Interviewer: The target is a winged helix-turn-helix transcriptional regulator from a Candidatus Lokiarchaeota archaeon: MSKQIDWDTYSKLISSKYRLDIFLILSKNSLSPKQISLKTKISISHVSRTLKELEELNLVKCLTSEKIKKGKIFAISDESSIYLEEITRNLINKD

The starting nanobody is: QVQLQESGGGSVQPGGSLTLSCAASGYTDGLFAMGWFRQAPGKENEGVAAINTDSGSTTYADSVKGRFTISRDNAKDTVYLRMNSLKPEDTAIYYCASLAIGYSGGRSYIYWGQGTQVTVSS

Predicted complex (target, then binder):
């Protein structure tokens, strides 16, 4: 069940440039919100908001303990690999 | 700015083989996928093959499955398109494309090379 694409989730991922770009950069490395902001040039407030959205979609997870107040580190979730494959497949699709 | 340099195009007879190369530069760790497209005279641009730069997962157009192979050098930012059993209908300008964020950071885009000609004729 969780290993198949939820097309509503995929649609939400690709319909926002912020969600897409933050998801893509996190697929390369685990990063803090500040590091994401520097790499994407998205403001840190938008990064923080977008990370909450991606967490709610189960596309991103926080790797640091809930007790850590500063320097949180994020990564794509284990389930996200299928969405990366779909992004790649759609690179060459007309639709 | 991301730059893509294609090479390996040329003329070959039907049944022949060619390997195209595409070297990517101008990004840091923000290269997400690469692919090949082609455009024959008077036709729309057509996706040929794509590869994810992390997983190595590949996708092909139905028209080239079993004949073309996309691959990536693990240590380099270069993708290859090995084309076997070439047919006259494979004649086209082949373009490399990448989904990437450039060296200075910013938004992701699909970047395109200038193209390399492949001609298949008897």
């Amino acid at each position: 069940m969780s290993k198949q694409i939820d097309w509503d989730t995929y649609s939400k991922l690709i319909s926002s440039k912020y969600r897409l770009d933050i998801f893509l950069i996190l697929s390369k490395n685990s990063l803090s919100p500040k590091q994401i902001s520097l790499k994407t040039k998205i403001s840190i407030s938008h990064v923080s908001r977008t990370l909450k959205e991606l967490e709610e979609l189960n596309l991103v997870k926080c790797l640091t303990s809930e007790k850590i107040k500063k320097g949180k580190i994020f990564a794509i979730s284990d389930e996200s690999s299928i969405y990366l494959e779909e992004i790649t497949r759609n690179l060459i699709n007309k639709d | 700015q991301v730059q893509l340099q294609e090479s390996g195009g040329g003329s070959v007879q039907p049944g022949g083989s060619l390997t195209l190369s595409c070297a990517a530069s101008g990004y840091t760790d923000g290269l997400f996928a690469m692919g090949w497209f082609r455009q024959a005279p008077g036709k729309e641009n057509e996706g040929v093959a794509a590869i994810n730069t992390d997983s190595g997962s590949t996708t092909y157009a139905d028209s080239v499955k079993g004949r073309f192979t996309i691959s990536r050098d693990n240590a380099k930012d270069t993708v290859y398109l090995r084309m076997n059993s070439l047919k006259p209908e494979d004649t086209a300008i082949y373009y490399c494309a990448s989904l990437a964020i450039g060296y200075s950071g910013g938004r992701s885009y699909i970047y395109w090379g200038q193209g390399t000609q492949v001609t298949v004729s008897s």

How does it sit?

Designer: Mostly against helices. Numbering each chain sequentially, CDR1 meets target L24, I25, K28 and K39, CDR2 reaches K28 and the stretch from E85 to I92, and CDR3 spans K17, D21, L24, K39, K41 and L91. Every structure and outcome here is computed, not measured.

Interviewer: Take D54N+I101M+R107Q. Binder D54 forms a salt bridge with target K28, I101 grazes I25 and K39, and R107 lies against K17 and Y18 while pairing with D21. Is predicted binding better?

Designer: Yes, it goes up, and this becomes the baseline. N54 hydrogen-bonds to the target's S27 backbone, M101 packs against D21 and I25, and Q107 still touches K17. Better packing may offset the lost salt bridges, but no single substitution can take the credit.

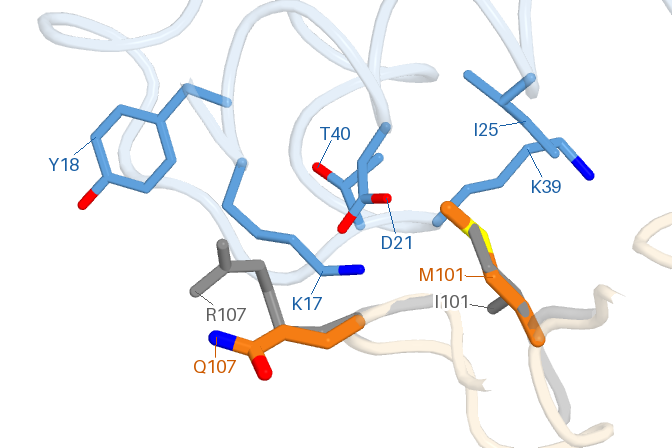
R107Q and I101M near target K17, Y18, D21 and I25, with old side chains gray, new ones orange and target residues blue. These views use one predicted model apiece and draw its polar contacts as dashes; the description keeps to bonds found in a majority of the models.

Interviewer: Q107 rests on target K17. Is binding lost with Q107K?

Designer: No, it's predicted to be preserved, and the baseline keeps glutamine. Lysine touches K17 too, so that contact seems to tolerate either side chain.

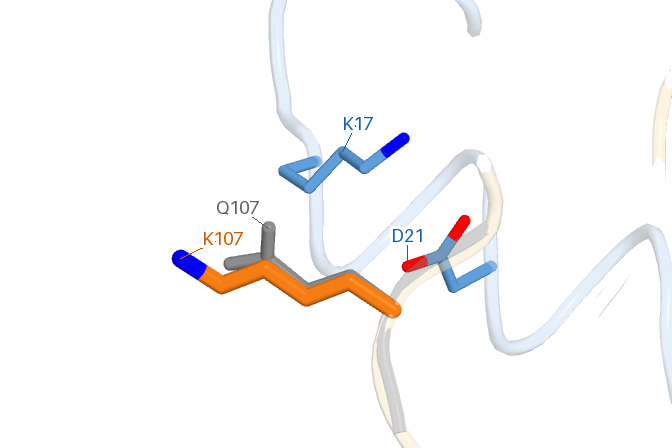
Q107K beside target K17 and D21.

Interviewer: In A50V+S104N+S108D, A50 brushes target T88 and I92, S104's backbone bonds to K41, and S108 hydrogen-bonds to K17 and D21 through backbone and side chain. Stronger or weaker?

Designer: Much weaker in the prediction, with no reliable pose. Aspartate might repel target D21, though any of the three could be responsible.

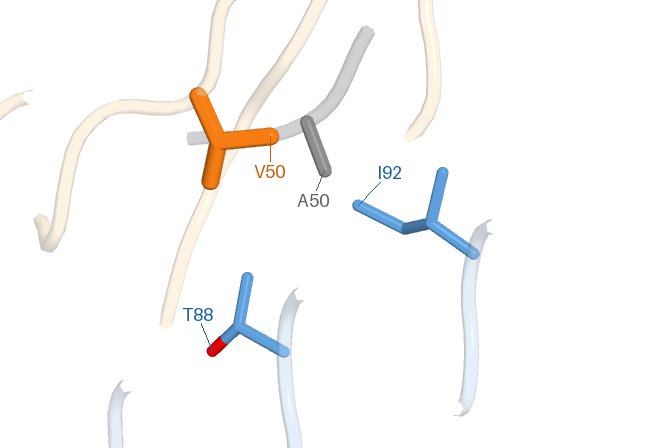
A50V beside target T88 and I92.

Interviewer: M101 packs against target D21 and I25. Does M101Q tighten or loosen binding?

Designer: It loosens it greatly, by the look of the model. Glutamine bonds to the target's K39 backbone instead, which apparently cannot replace methionine's nonpolar packing.

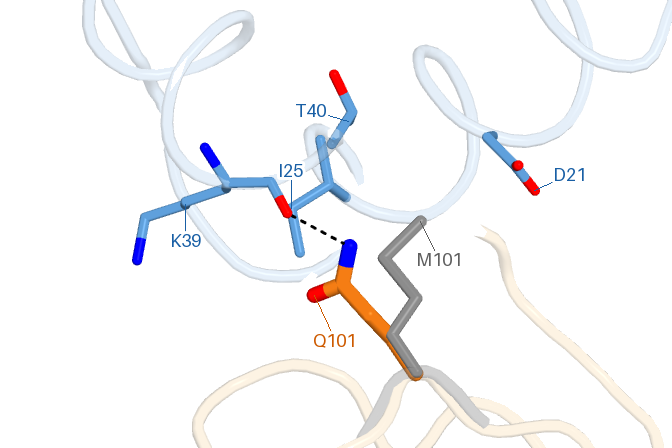
M101Q among target D21, I25, K39 and T40.

Interviewer: Does S108G, at the serine bonded to target K17 and D21, improve binding?

Designer: No, predicted binding is far worse, and the placement becomes uncertain. Glycine removes the hydroxyl and makes the backbone more flexible, probably undoing an anchor.

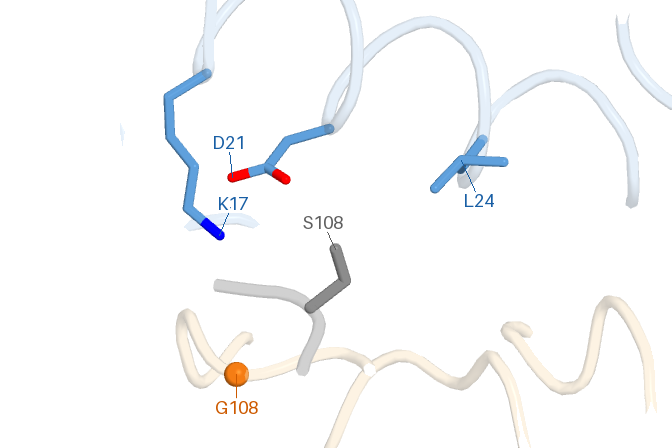
S108G near target K17, D21 and L24.

Interviewer: N52A+S57N+S108R changes that serine, plus N52, which bonds to and packs against target T88, and S57, which touches E85. Is binding lost?

Designer: Yes, it's predicted to decline steeply, without a trustworthy pose. Alanine cannot make the side-chain hydrogen bond and arginine may crowd the serine's site, but their effects are inseparable here.

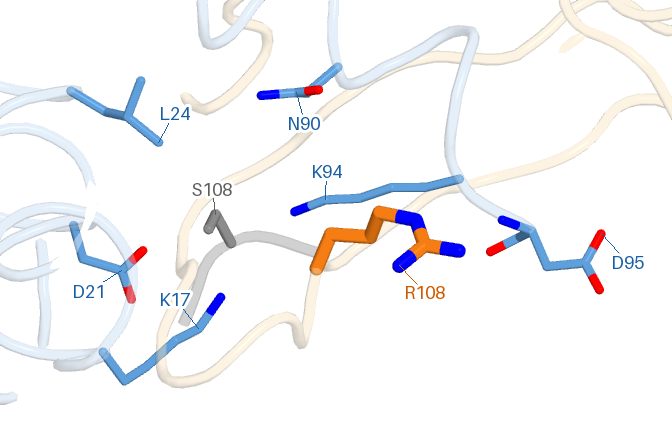
S108R laid onto the baseline pose, near target K17, D21 and L24.

Interviewer: G106 hydrogen-bonds to target K39, backbone to backbone. Is G106L stronger or weaker?

Designer: Far weaker, as computed. Leucine finds no lasting contact, and binder S104 loses its bond to K41. The loop may need a shape that glycine adopts most easily.

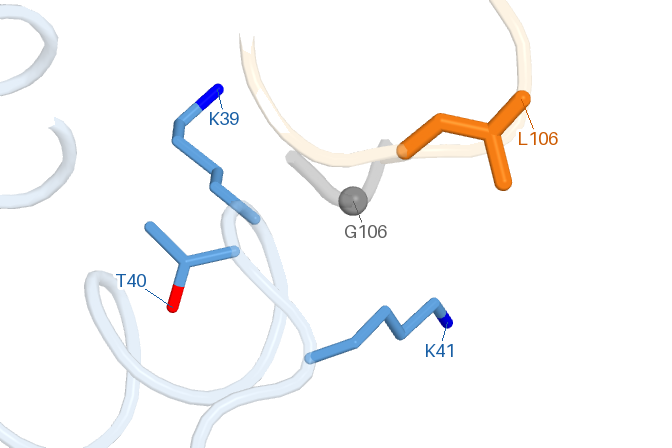
G106L beside target K39, T40 and K41.

Interviewer: D29Y+N54E+S108N replaces the aspartate paired with target K39, the asparagine bonded to S27 and the serine at K17 and D21. Tighter or looser?

Designer: Much looser in the model, with no dependable arrangement. Three polar sites change together, so the cause is unresolved.

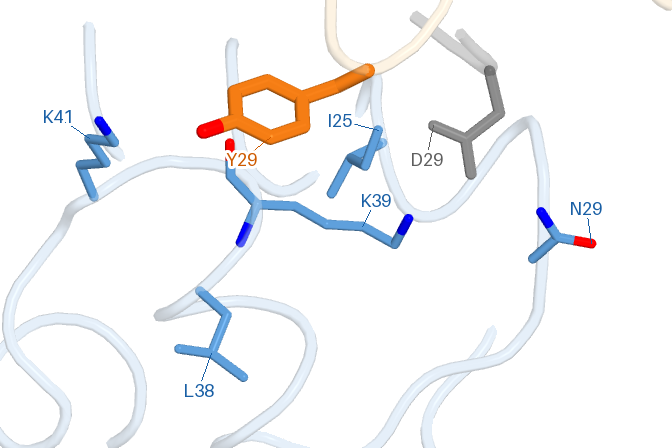
D29Y laid onto the baseline pose, near target I25, N29 and K39.

Interviewer: Does D29P alone, at that salt bridge to target K39, help?

Designer: No, predicted binding falls sharply and no convincing pose emerges. Proline removes the charge and constrains the backbone; either could matter.

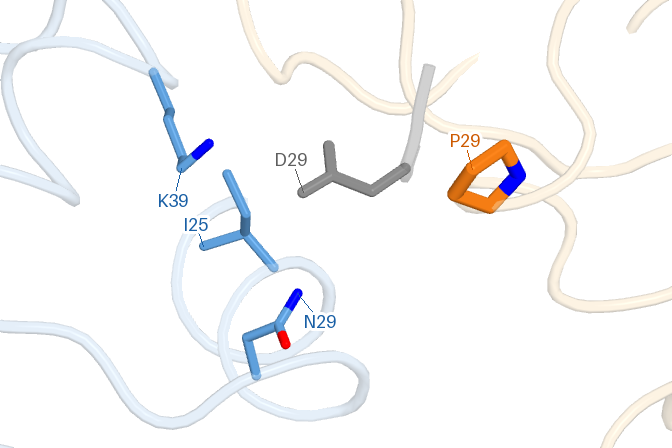
D29P near target I25, N29 and K39.

Interviewer: And is binding lost with D29L, at the same salt bridge?

Designer: Yes, a large decline is predicted. Leucine packs against target I25 and K39, and binder A33 reaches T88, but S104, G106 and Q107 lose their contacts. The salt bridge may help position the binder so that CDR3 can engage.

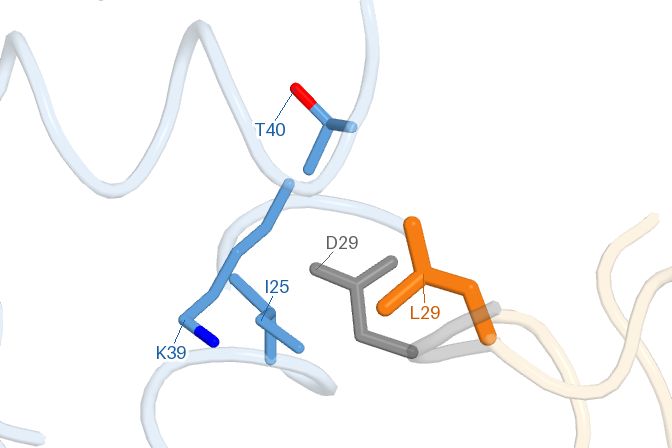
D29L near target I25, K39 and T40, with the old binder laid onto the new pose.

Interviewer: L99 packs against target L24. Is L99K a stronger or weaker binder?

Designer: A much weaker one, computationally. Lysine only skims target L91, and although binder A50 now reaches L91, S104 loses K41. A charge probably suits this hydrophobic patch poorly.

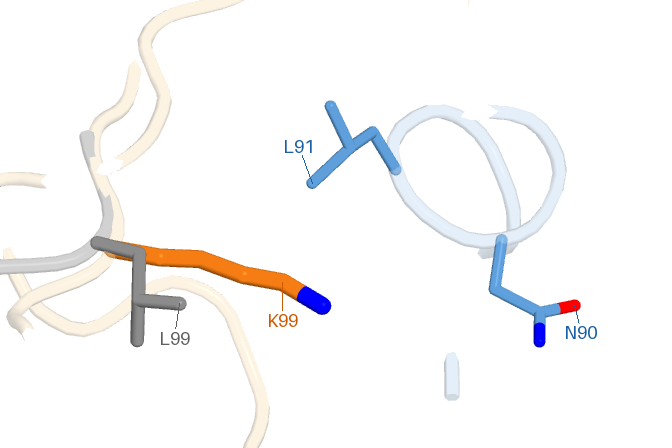
L99K beside target N90 and L91.

Interviewer: In T59H+G106K+Q107W, T59 lies against target R89 and I92, G106 bonds to K39, and Q107 touches K17. Tightened or loosened?

Designer: Greatly loosened, it appears from the prediction, which cannot place the binder reliably. Losing the glycine could suffice, given G106L; the other two remain unjudged.

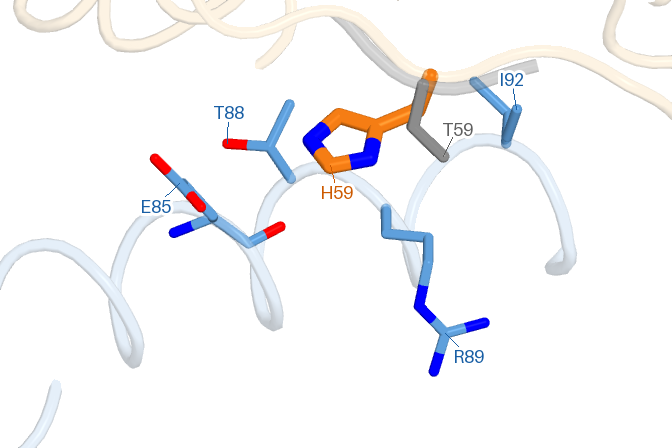
T59H among target E85, T88, R89 and I92.

Interviewer: N52 sits against target T88 and hydrogen-bonds to it. Does N52R bind better?

Designer: No, far worse by prediction, with no settled pose. A compact polar residue probably fits against this helix where a long, charged one cannot.

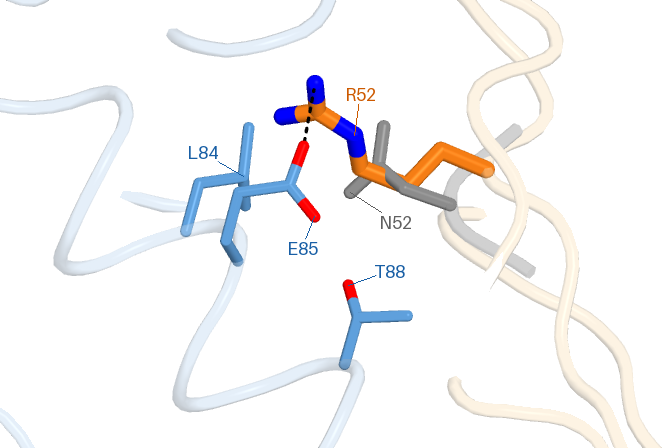
N52R near target L84, E85 and T88.

Interviewer: F32 covers target L24, I25 and K28. Is binding lost with F32L?

Designer: Yes, modelled binding drops steeply and the pose is uncertain. Leucine is hydrophobic too, so the ring's size and flat face probably matter.

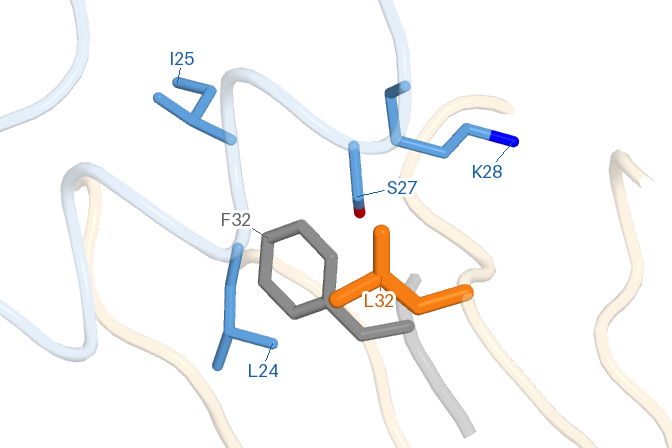
F32L against target L24, I25, S27 and K28.

Interviewer: S55 only grazes target E85. Is S55L stronger or weaker?

Designer: Stronger, in the prediction, and it becomes the baseline. Leucine packs against target S81 and L84, probably covering nonpolar surface that serine cannot reach.

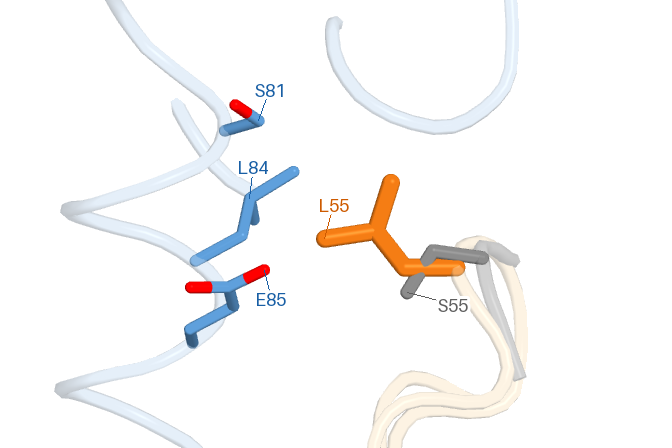
S55L near target S81, L84 and E85.

Interviewer: With S108Q, replacing the serine bonded to target K17 and D21, is binding tightened or loosened?

Designer: Loosened a great deal, as modelled, with no credible pose. Glutamine can hydrogen-bond, so the site seems to need serine's short reach as well as its polarity.

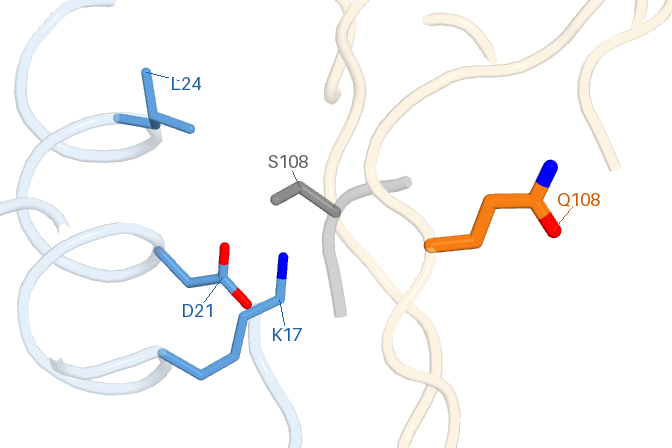
S108Q laid onto the baseline pose, near target K17, D21 and L24.

Interviewer: L99F+G106D+Q107E alters the residues touching target L24, K39 and K17, respectively. Does binding improve?

Designer: No, it's predicted to be far worse, and the binder shifts. F99 meets target L91, while neither new acid holds a contact. Binder F32 leaves I25 and K28 for I87 and L91, and D29 loses K39. Nearby lysines apparently don't guarantee an acid a partner.

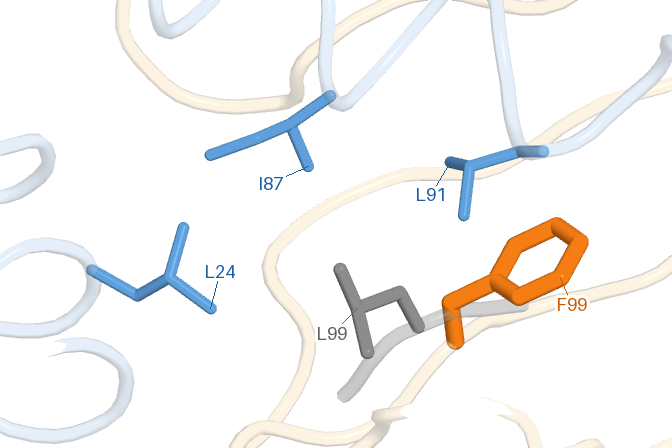
L99F among target L24, I87 and L91.

Interviewer: In D29E+L55Y+S108D, D29 pairs with target K39, L55 packs against S81 and L84, and S108 bonds to K17 and D21. Is binding lost?

Designer: Yes, heavily, in the prediction. E29 forms salt bridges with target K28 and K39, and Y55 keeps L84, but D108 hardly reaches K17. The pose moves, taking binder F32 from I25 and K28 to L84 and I87. Losing the serine is a likely cause, though it isn't isolated.

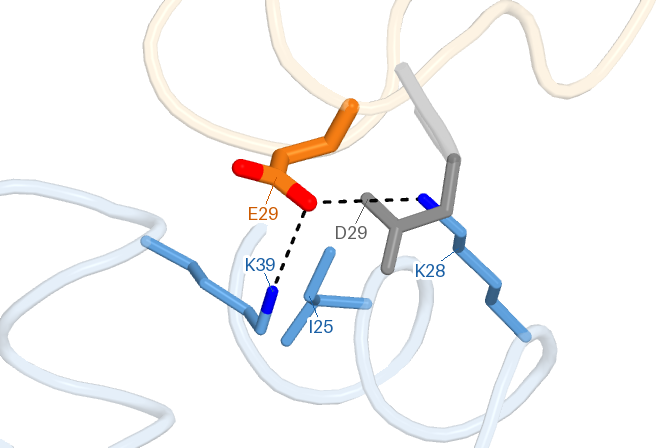
D29E near target I25, K28 and K39.

Interviewer: Which design comes out best?

Designer: The one carrying D54N+S55L+I101M+R107Q, predicted to bind far better than the start, with a confidently modelled interface: QVQLQESGGGSVQPGGSLTLSCAASGYTDGLFAMGWFRQAPGKENEGVAAINTNLGSTTYADSVKGRFTISRDNAKDTVYLRMNSLKPEDTAIYYCASLAMGYSGGQSYIYWGQGTQVTVSS

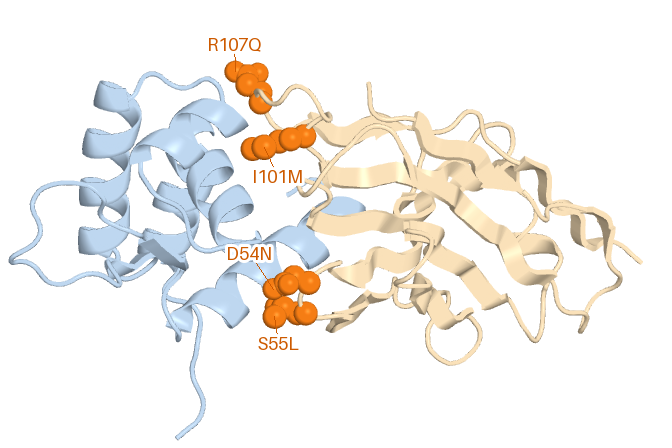
The final complex, target pale blue and binder pale orange, with side chains that differ from the start as orange spheres.

Interviewer: So what does this target want?

Designer: The predictions favor hydrophobic side chains along its helices: binder F32 over target L24, I25 and K28, L99 on L24, M101 beside D21, and L55 on S81 and L84. They also favor closely fitted polar contacts: binder S108 with target K17 and D21, N52 with T88, and D29 with K39, plus glycine at 106 for the backbone bond to K39. Binder position 107 accepts glutamine or lysine.

They argue against replacing S108 or G106, shrinking F32, putting arginine at 52, removing the acid at 29, or making 99 or 101 polar. Extra packing looks most useful where the binder scarcely touches the target and existing contacts can stay in place.